# Tuning a minibinder against a Flavobacterium chalcone isomerase domain-containing protein

The target was a chalcone isomerase domain-containing protein from Flavobacterium.

Target sequence: MRLFIISSFILFFSSISAQENKIDYISFKYDISNIVFSDVEIFIVKSFQQSNYYDVTVKYYKFKDQVEKKLKLSPDEFNKILVQFKNIKNDDLFESFESGLDGATTSIEVGTLFYNSINYSIWGLHKEQTNKGSKEFLKTIQMILKIADIKISDFN

Starting binder: SEEEERLRRELREYFRNFPEYIEELKRSSQARSNFLRLFMRYKGSKVEFPEAMKILESVLREFN

Predicted complex (target, then binder):
């Protein structure tokens, strides 16, 4: 009786633990406002076909043709990006705000299937920026680009 | 159209594999909109969003 109850309790907690990740997707976008065919999109989403994996779709341009490649990401790899994303501090990001012409906008969004999202969108960001506020955002960008095997001169 | 038939089949297959989402999607228009944008982006669907929403709503009605 007691051993059966303990076994049931353990099974119950294991089931709860399997549902702890509340974030379903990470979306990266890089867009140069005055240049067509310059967009880079990296979309990472909990698999709609298989549990326990995240699907990565990378869209970019070769000349005028949009090219797509697909990867798979483990839950551990996905969580590493989320941990780094959570290091981004809002007050520090305000120090990185700029405006101008001929720049690029880089955005990262994380969220759930149905209701919730957090989006950071920063214009004019690049790896040589000395502003401490952008450091964690740059690290997050670089982590996503490395996973997607994408080179963007502003960042890598 | 072929694009619309593909989206319908993909949604049916999805909800067969993940029936636990059906109840919330029937209840909430916000959940339907957010889900559909992500689903269509993942599947690369070209269907116009208003028509895709009609398809989603129709597929949801197929499940009790």

All structures and effects on binding here are computational predictions, not measurements.

## Around the target's aromatic side chains

We began with the binder swaps Phe18Met, Leu25Ile, Leu38Tyr and Lys43Glu. On the target, Phe18 had touched Phe48, Leu25 had touched Phe114, Leu38 had rested against Tyr25, Phe43 and Leu113, and Lys43 had grazed Gln49. The variant ranked far worse than the start. It had no reliable docked position, so we could not single out a culprit.

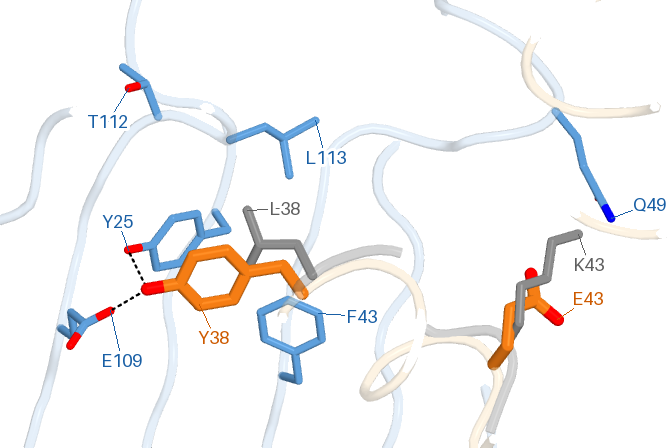
Binder swaps Leu38Tyr and Lys43Glu near target Tyr25, Phe43, Gln49 and Leu113, with old side chains gray, new ones orange and target residues blue. These views use one predicted model apiece and draw its polar contacts as dashes; the description keeps to bonds found in a majority of the models.

Next came Phe18Tyr, Tyr21Phe, Glu24Asp and Arg41Lys. Besides Phe18's contact with target Phe48, these involved Tyr21 against target Leu113 and Phe114, Glu24's hydrogen bond to target Tyr115, and Arg41's to target Ser27. This set ranked worse, again without a dependable placement. Each swap was conservative, but shortening polar side chains may have put their partners out of reach.

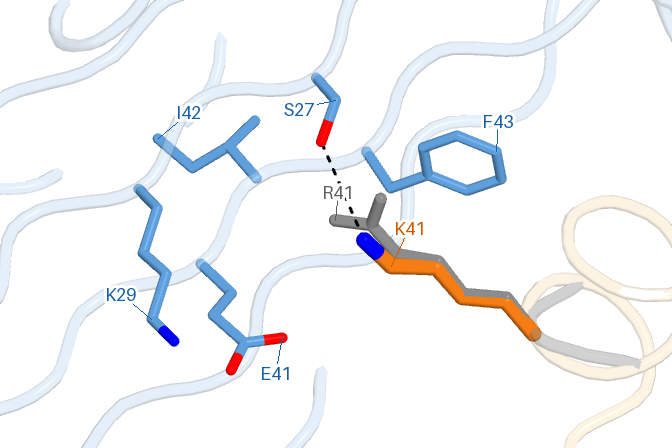
Binder swap Arg41Lys near target Ser27, Lys29 and Phe43.

Glu24Pro, Ser28Tyr, Ala31Glu and Phe35Trp all faced one target loop. Glu24 and Ser28 had hydrogen-bonded to its Tyr115, Ala31 had nestled against its Phe114 and Tyr115, and Phe35 had touched its Phe114. The result ranked far worse, and its position was uncertain. A helical proline or crowding from the larger side chains could have been responsible.

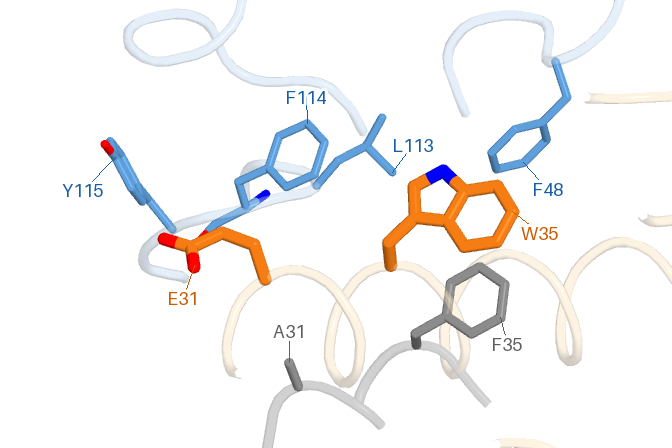
Binder swaps Phe35Trp and Ala31Glu with target Phe48, Leu113, Phe114 and Tyr115.

Then we took Tyr21Asn alone, replacing the ring in the binder's second helix that had leaned on target Leu113 and Phe114. It ranked better and became the current lead. Asn21 touched only Phe114, while binder Phe18 gained target Gln50 and binder Phe35 gained target Phe48. Perhaps the smaller side chain let the rest of the binder settle more comfortably.

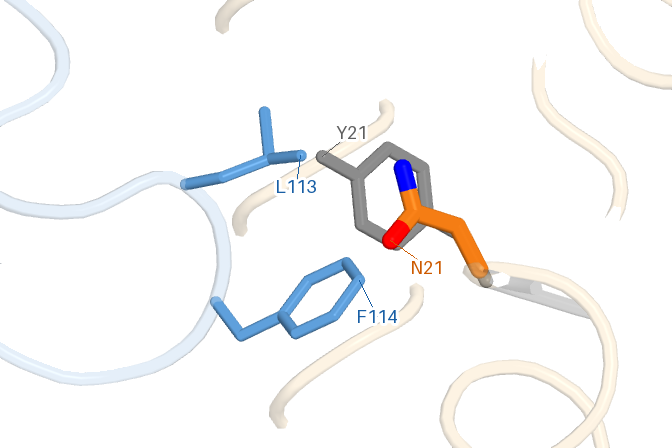
Binder swap Tyr21Asn beside target Leu113 and Phe114.

## The third helix and the target's strands

Onto that design went Leu38Phe, Phe39Leu, Pro50Ser and Glu51Arg. Leu38 had met target Tyr25, Phe43 and Leu113, and Phe39 had met target Phe48. Pro50 and Glu51, in the binder's fourth helix, had made no consistent contact. The combination ranked better, so all four swaps joined Asn21 in the current lead.

Phe38 additionally reached target Val45, Leu39 kept the Phe48 contact, and Ser51's neighbourhood on the target aside, the new fourth-helix residues still had no steady partner. Binder Asn17 gained a hydrogen bond to the backbone of target Phe48, and binder Arg41 gained a salt bridge to target Glu109, though the previous variant's added contacts disappeared. Fuller coverage of a hydrophobic patch was a plausible benefit, but no swap had been tested alone.

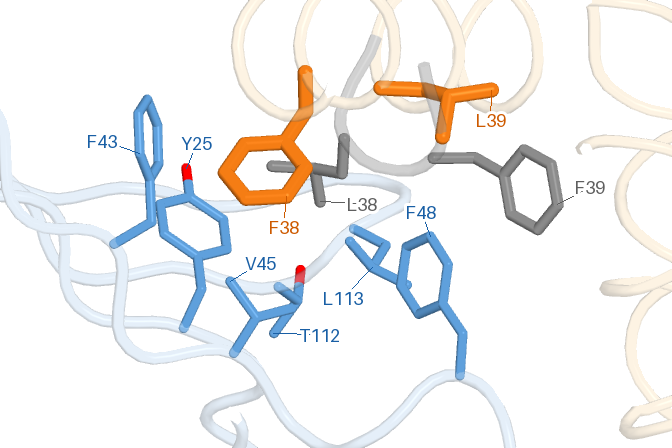
Binder swaps Leu38Phe and Phe39Leu with target Tyr25, Phe43, Val45, Phe48 and Leu113.

Tyr42Asp changed a third-helix residue that had lain across target Phe43, Val45 and Phe48, its backbone hydrogen-bonded to target Lys59. Against the current lead it ranked far worse. No convincing complex emerged, probably because a short, charged group was a poor cover for that greasy surface.

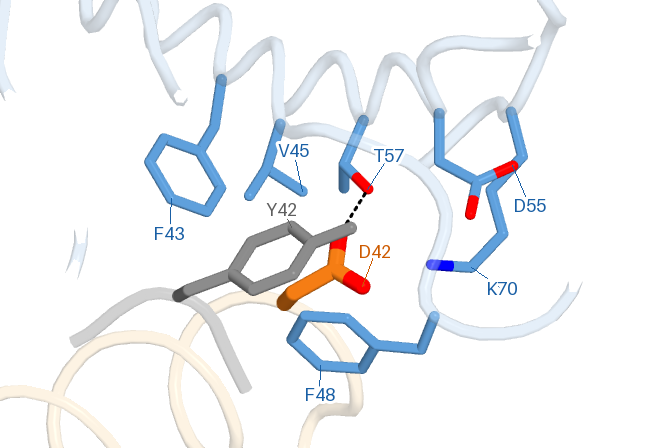
Binder swap Tyr42Asp near target Phe43, Val45, Phe48 and Asp55.

The following variant combined Phe18Ala, Gln30Ser, Ala31Pro and Phe38Trp. On the target, Phe18 had touched Ser47 and Phe48, Gln30 and Ala31 had flanked Tyr115, and Phe38 had covered the patch around Phe43. It ranked far worse and could not be placed reliably. Lost packing, a disrupted helix and an oversized ring were all possible causes.

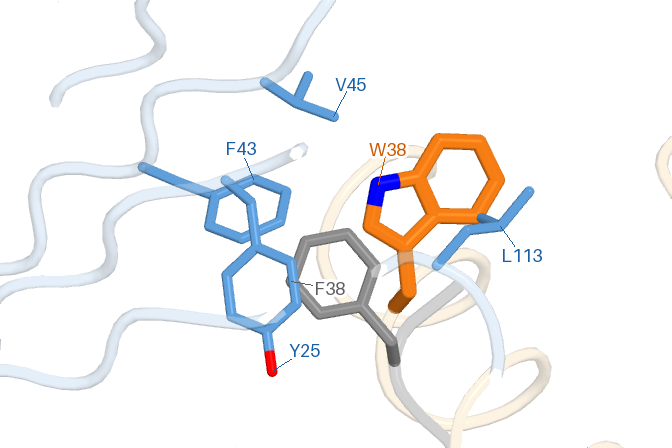
Binder swap Phe38Trp with target Tyr25, Phe43, Val45 and Leu113.

## The target's Phe114 and Phe48 loops

Asn34Arg replaced a third-helix residue that had both touched target Phe114 and hydrogen-bonded to its backbone. The ranking was far worse. Arg34 made hydrogen bonds to target Tyr25 and the backbones of Thr112, Leu113 and Asn116, but the bond to Phe114 went, as did binder Arg41's salt bridge. Accommodating the long side chain may have cost more than its new bonds repaid.

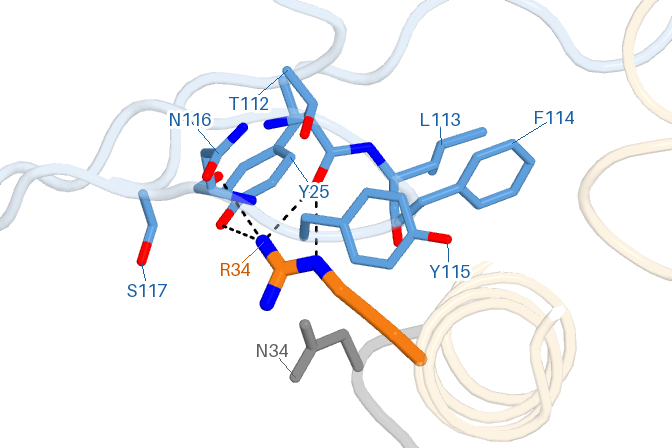
Binder swap Asn34Arg with target Tyr25, Thr112, Leu113, Phe114 and Asn116.

We then tried Glu10Asn, Tyr14Trp, Asn21Gln and Phe38Leu. Glu10 had lacked a steady partner, Tyr14 had touched target Phe48, Asn21 had touched target Phe114, and Phe38 had spanned the hydrophobic patch. Together they ranked far worse. Asn10 brushed target Phe48, Trp14 added target Leu113, and Gln21 kept its contact. Leu38 fell short of target Val45, and the salt bridge to target Glu109 passed from binder Arg41 to Arg37. Thinner packing might have contributed, though the swaps could not be separated.

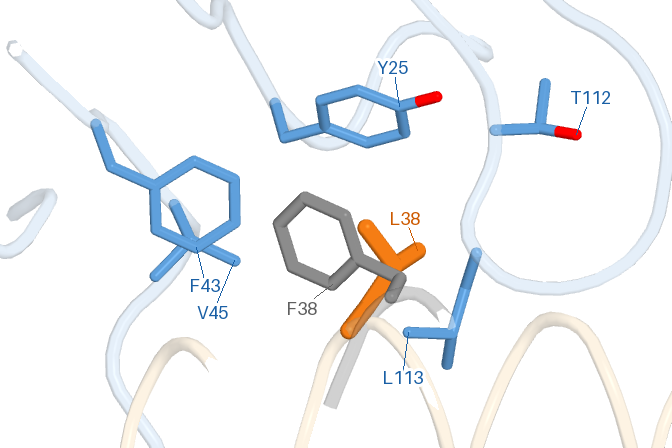
Binder swap Phe38Leu near target Tyr25, Phe43, Val45 and Leu113.

With Asn34Val, the side chain bonded to the backbone of target Phe114 became small and nonpolar. This variant ranked far worse. Its docking was uncertain, but valine cannot make that side-chain hydrogen bond and is poorly suited to helices, and either could have mattered.

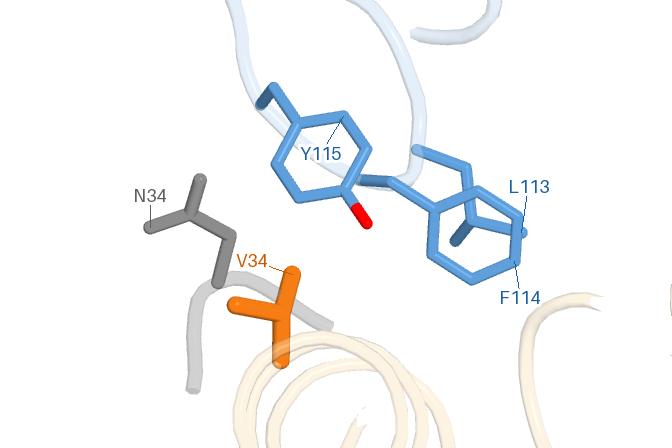
Binder swap Asn34Val beside target Leu113, Phe114 and Tyr115.

In the binder's first helix, Tyr14Met exchanged a ring that had rested on target Phe48 for a flexible chain. It came out far worse in the ranking. Met14 still touched Phe48, and only binder Lys43's contact with that residue was lost. The contacts did little to explain so large a drop.

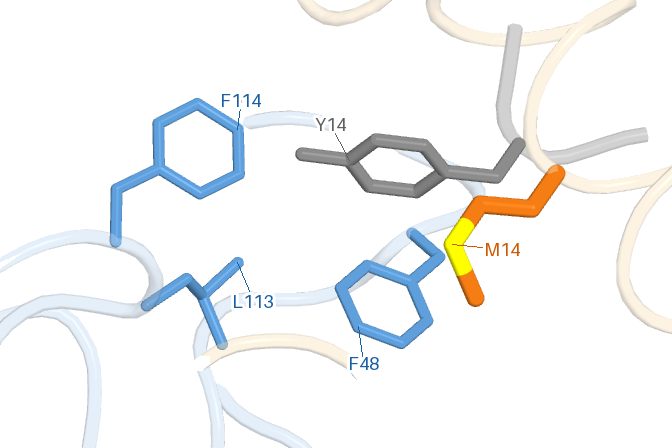
Binder swap Tyr14Met with target Phe48, Leu113 and Phe114.

## Across the strands and their neighbouring loops

Phe38Val shrank the binder residue that had covered target Tyr25, Phe43, Val45 and Leu113. By itself, it ranked far worse. Val38 no longer reached Val45, binder Arg41 lost its salt bridge, and binder Tyr42 traded its bond to target Lys59 for one to Asp55. This suggested that the phenyl ring both filled the patch and helped position its helix.

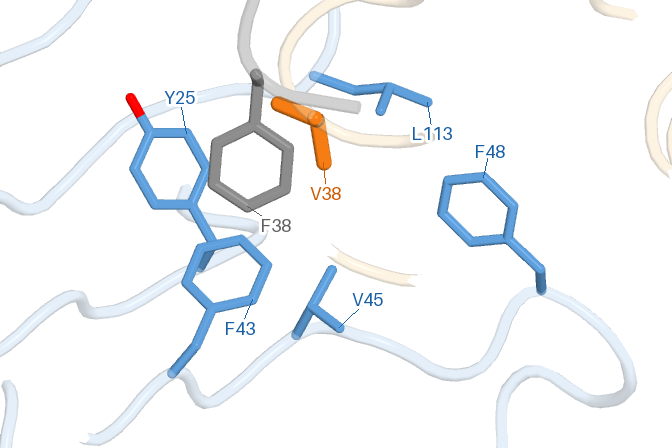
Binder swap Phe38Val with target Tyr25, Phe43, Val45 and Leu113.

Tyr14Leu, Phe18Leu, Tyr42Arg and Lys43Gln each replaced a binder residue that had touched target Phe48. The variant ranked far worse and found no trustworthy position. Stripping several aromatic neighbours from that ring at once was a likely reason.

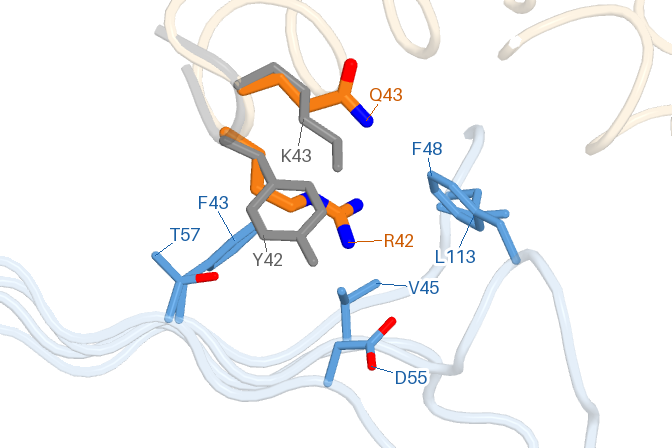
Binder swaps Tyr42Arg and Lys43Gln near target Phe43, Val45, Phe48 and Asp55.

Asn34Tyr put a ring where the binder's amide had bonded to the backbone of target Phe114. Far worse was again how it ranked. Tyr34 touched only target Tyr115, which binder Glu24 and Ala31 stopped packing against, and the backbone bond between binder Phe35 and target Leu113 vanished. Every replacement for Asn34 had done badly, pointing to a need for both its compact size and its hydrogen bond.

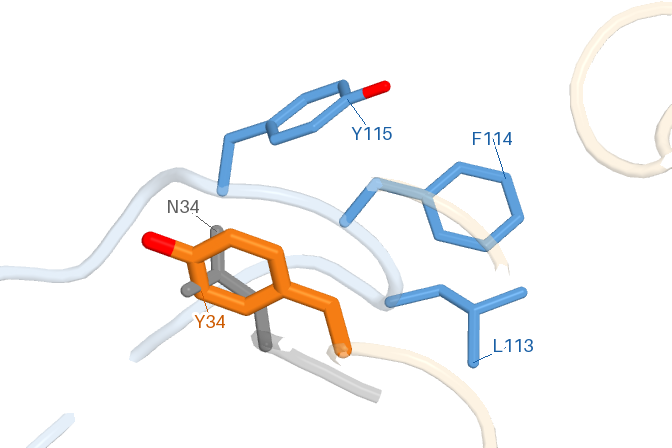
Binder swap Asn34Tyr beside target Leu113, Phe114 and Tyr115.

Arg41Asp reversed the charge of a binder residue that had touched target Phe43, hydrogen-bonded to Ser27 and paired with Glu109. The reversal ranked far worse. Asp41 found a salt bridge to target Lys29, but sat near the like-charged target Glu41 and lost both original polar partners. Binder Phe38 also lost target Phe43. Arginine's reach and charge apparently suited this site better.

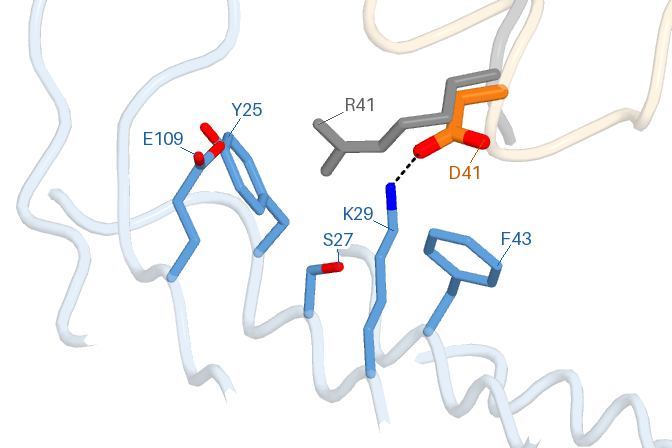
Binder swap Arg41Asp with target Ser27, Lys29, Phe43 and Glu109.

Another variant carried Asn17Phe, Glu24Pro, Leu25Val and Gly44Pro. On the target, Asn17 had bonded to the Phe48 backbone, Glu24 had bonded to Tyr115, Leu25 had touched Phe114, and Gly44 had skimmed Lys59. It ranked far worse, with no well-defined complex. Lost hydrogen bonds or backbone strain from the prolines could have explained that.

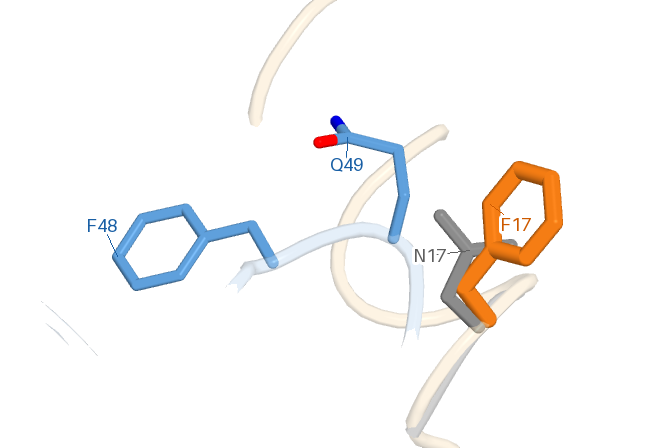
Binder swap Asn17Phe near target Phe48 and Gln49, with the variant overlaid on the earlier design's pose.

Asn17Gln lengthened by one carbon the first-helix side chain that had bonded to the backbone of target Phe48. Its ranking was far worse than the current lead's. Gln17 merely brushed target Phe48 and Gln49, and binder Phe35, Arg41 and Tyr42 lost their bonds to target Leu113, Glu109 and Lys59, respectively. The amide evidently needed to sit at just the right distance.

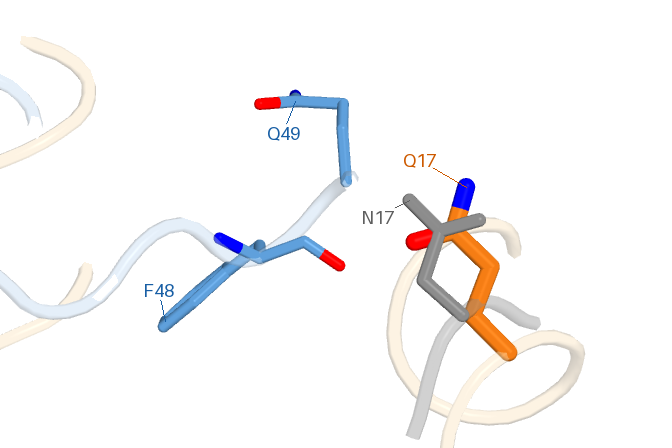
Binder swap Asn17Gln beside target Phe48 and Gln49.

## What this target wants

The best design carried Tyr21Asn, Leu38Phe, Phe39Leu, Pro50Ser and Glu51Arg. It ranked far better than the start, and its interface was predicted with confidence.

Final binder: SEEEERLRRELREYFRNFPENIEELKRSSQARSNFLRFLMRYKGSKVEFSRAMKILESVLREFN

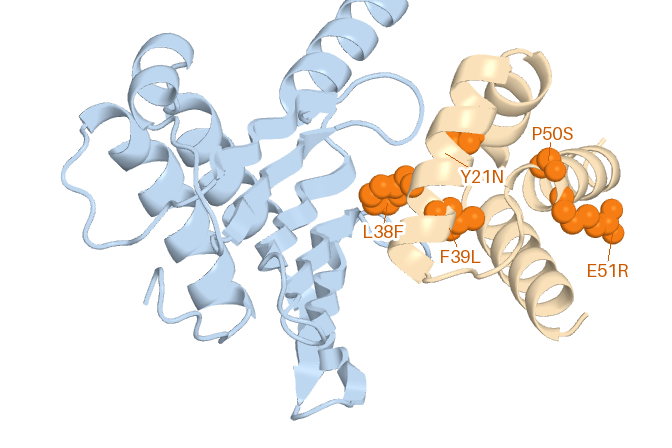
The final complex, with the target pale blue, the binder pale orange and side chains that differ from the start as orange spheres.

The predictions favored aromatic cover for the target's hydrophobic strands, supplied by binder Phe38 and Tyr42 over target Phe43 and Val45. Around target Phe48, they favored keeping binder Tyr14, in a cluster with Phe18 and Leu39. Beside target Phe114 and Tyr115, asparagine was preferred to tyrosine at binder position 21, while binder Glu24, Leu25, Ser28, Ala31 and Phe35 held the loop, though none of those was tested alone.

They also favored polar side chains of precise length: binder Asn17 and Asn34 for the target's exposed loop backbones, and binder Arg41 for target Ser27 and Glu109. They argued against resizing those asparagines, shrinking Phe38, or putting aspartate at binder position 41 or 42. Prolines at the interface also looked risky, although they were only tried alongside other swaps. Extra contacts were no guarantee of stronger predicted binding when they displaced ones that already fitted.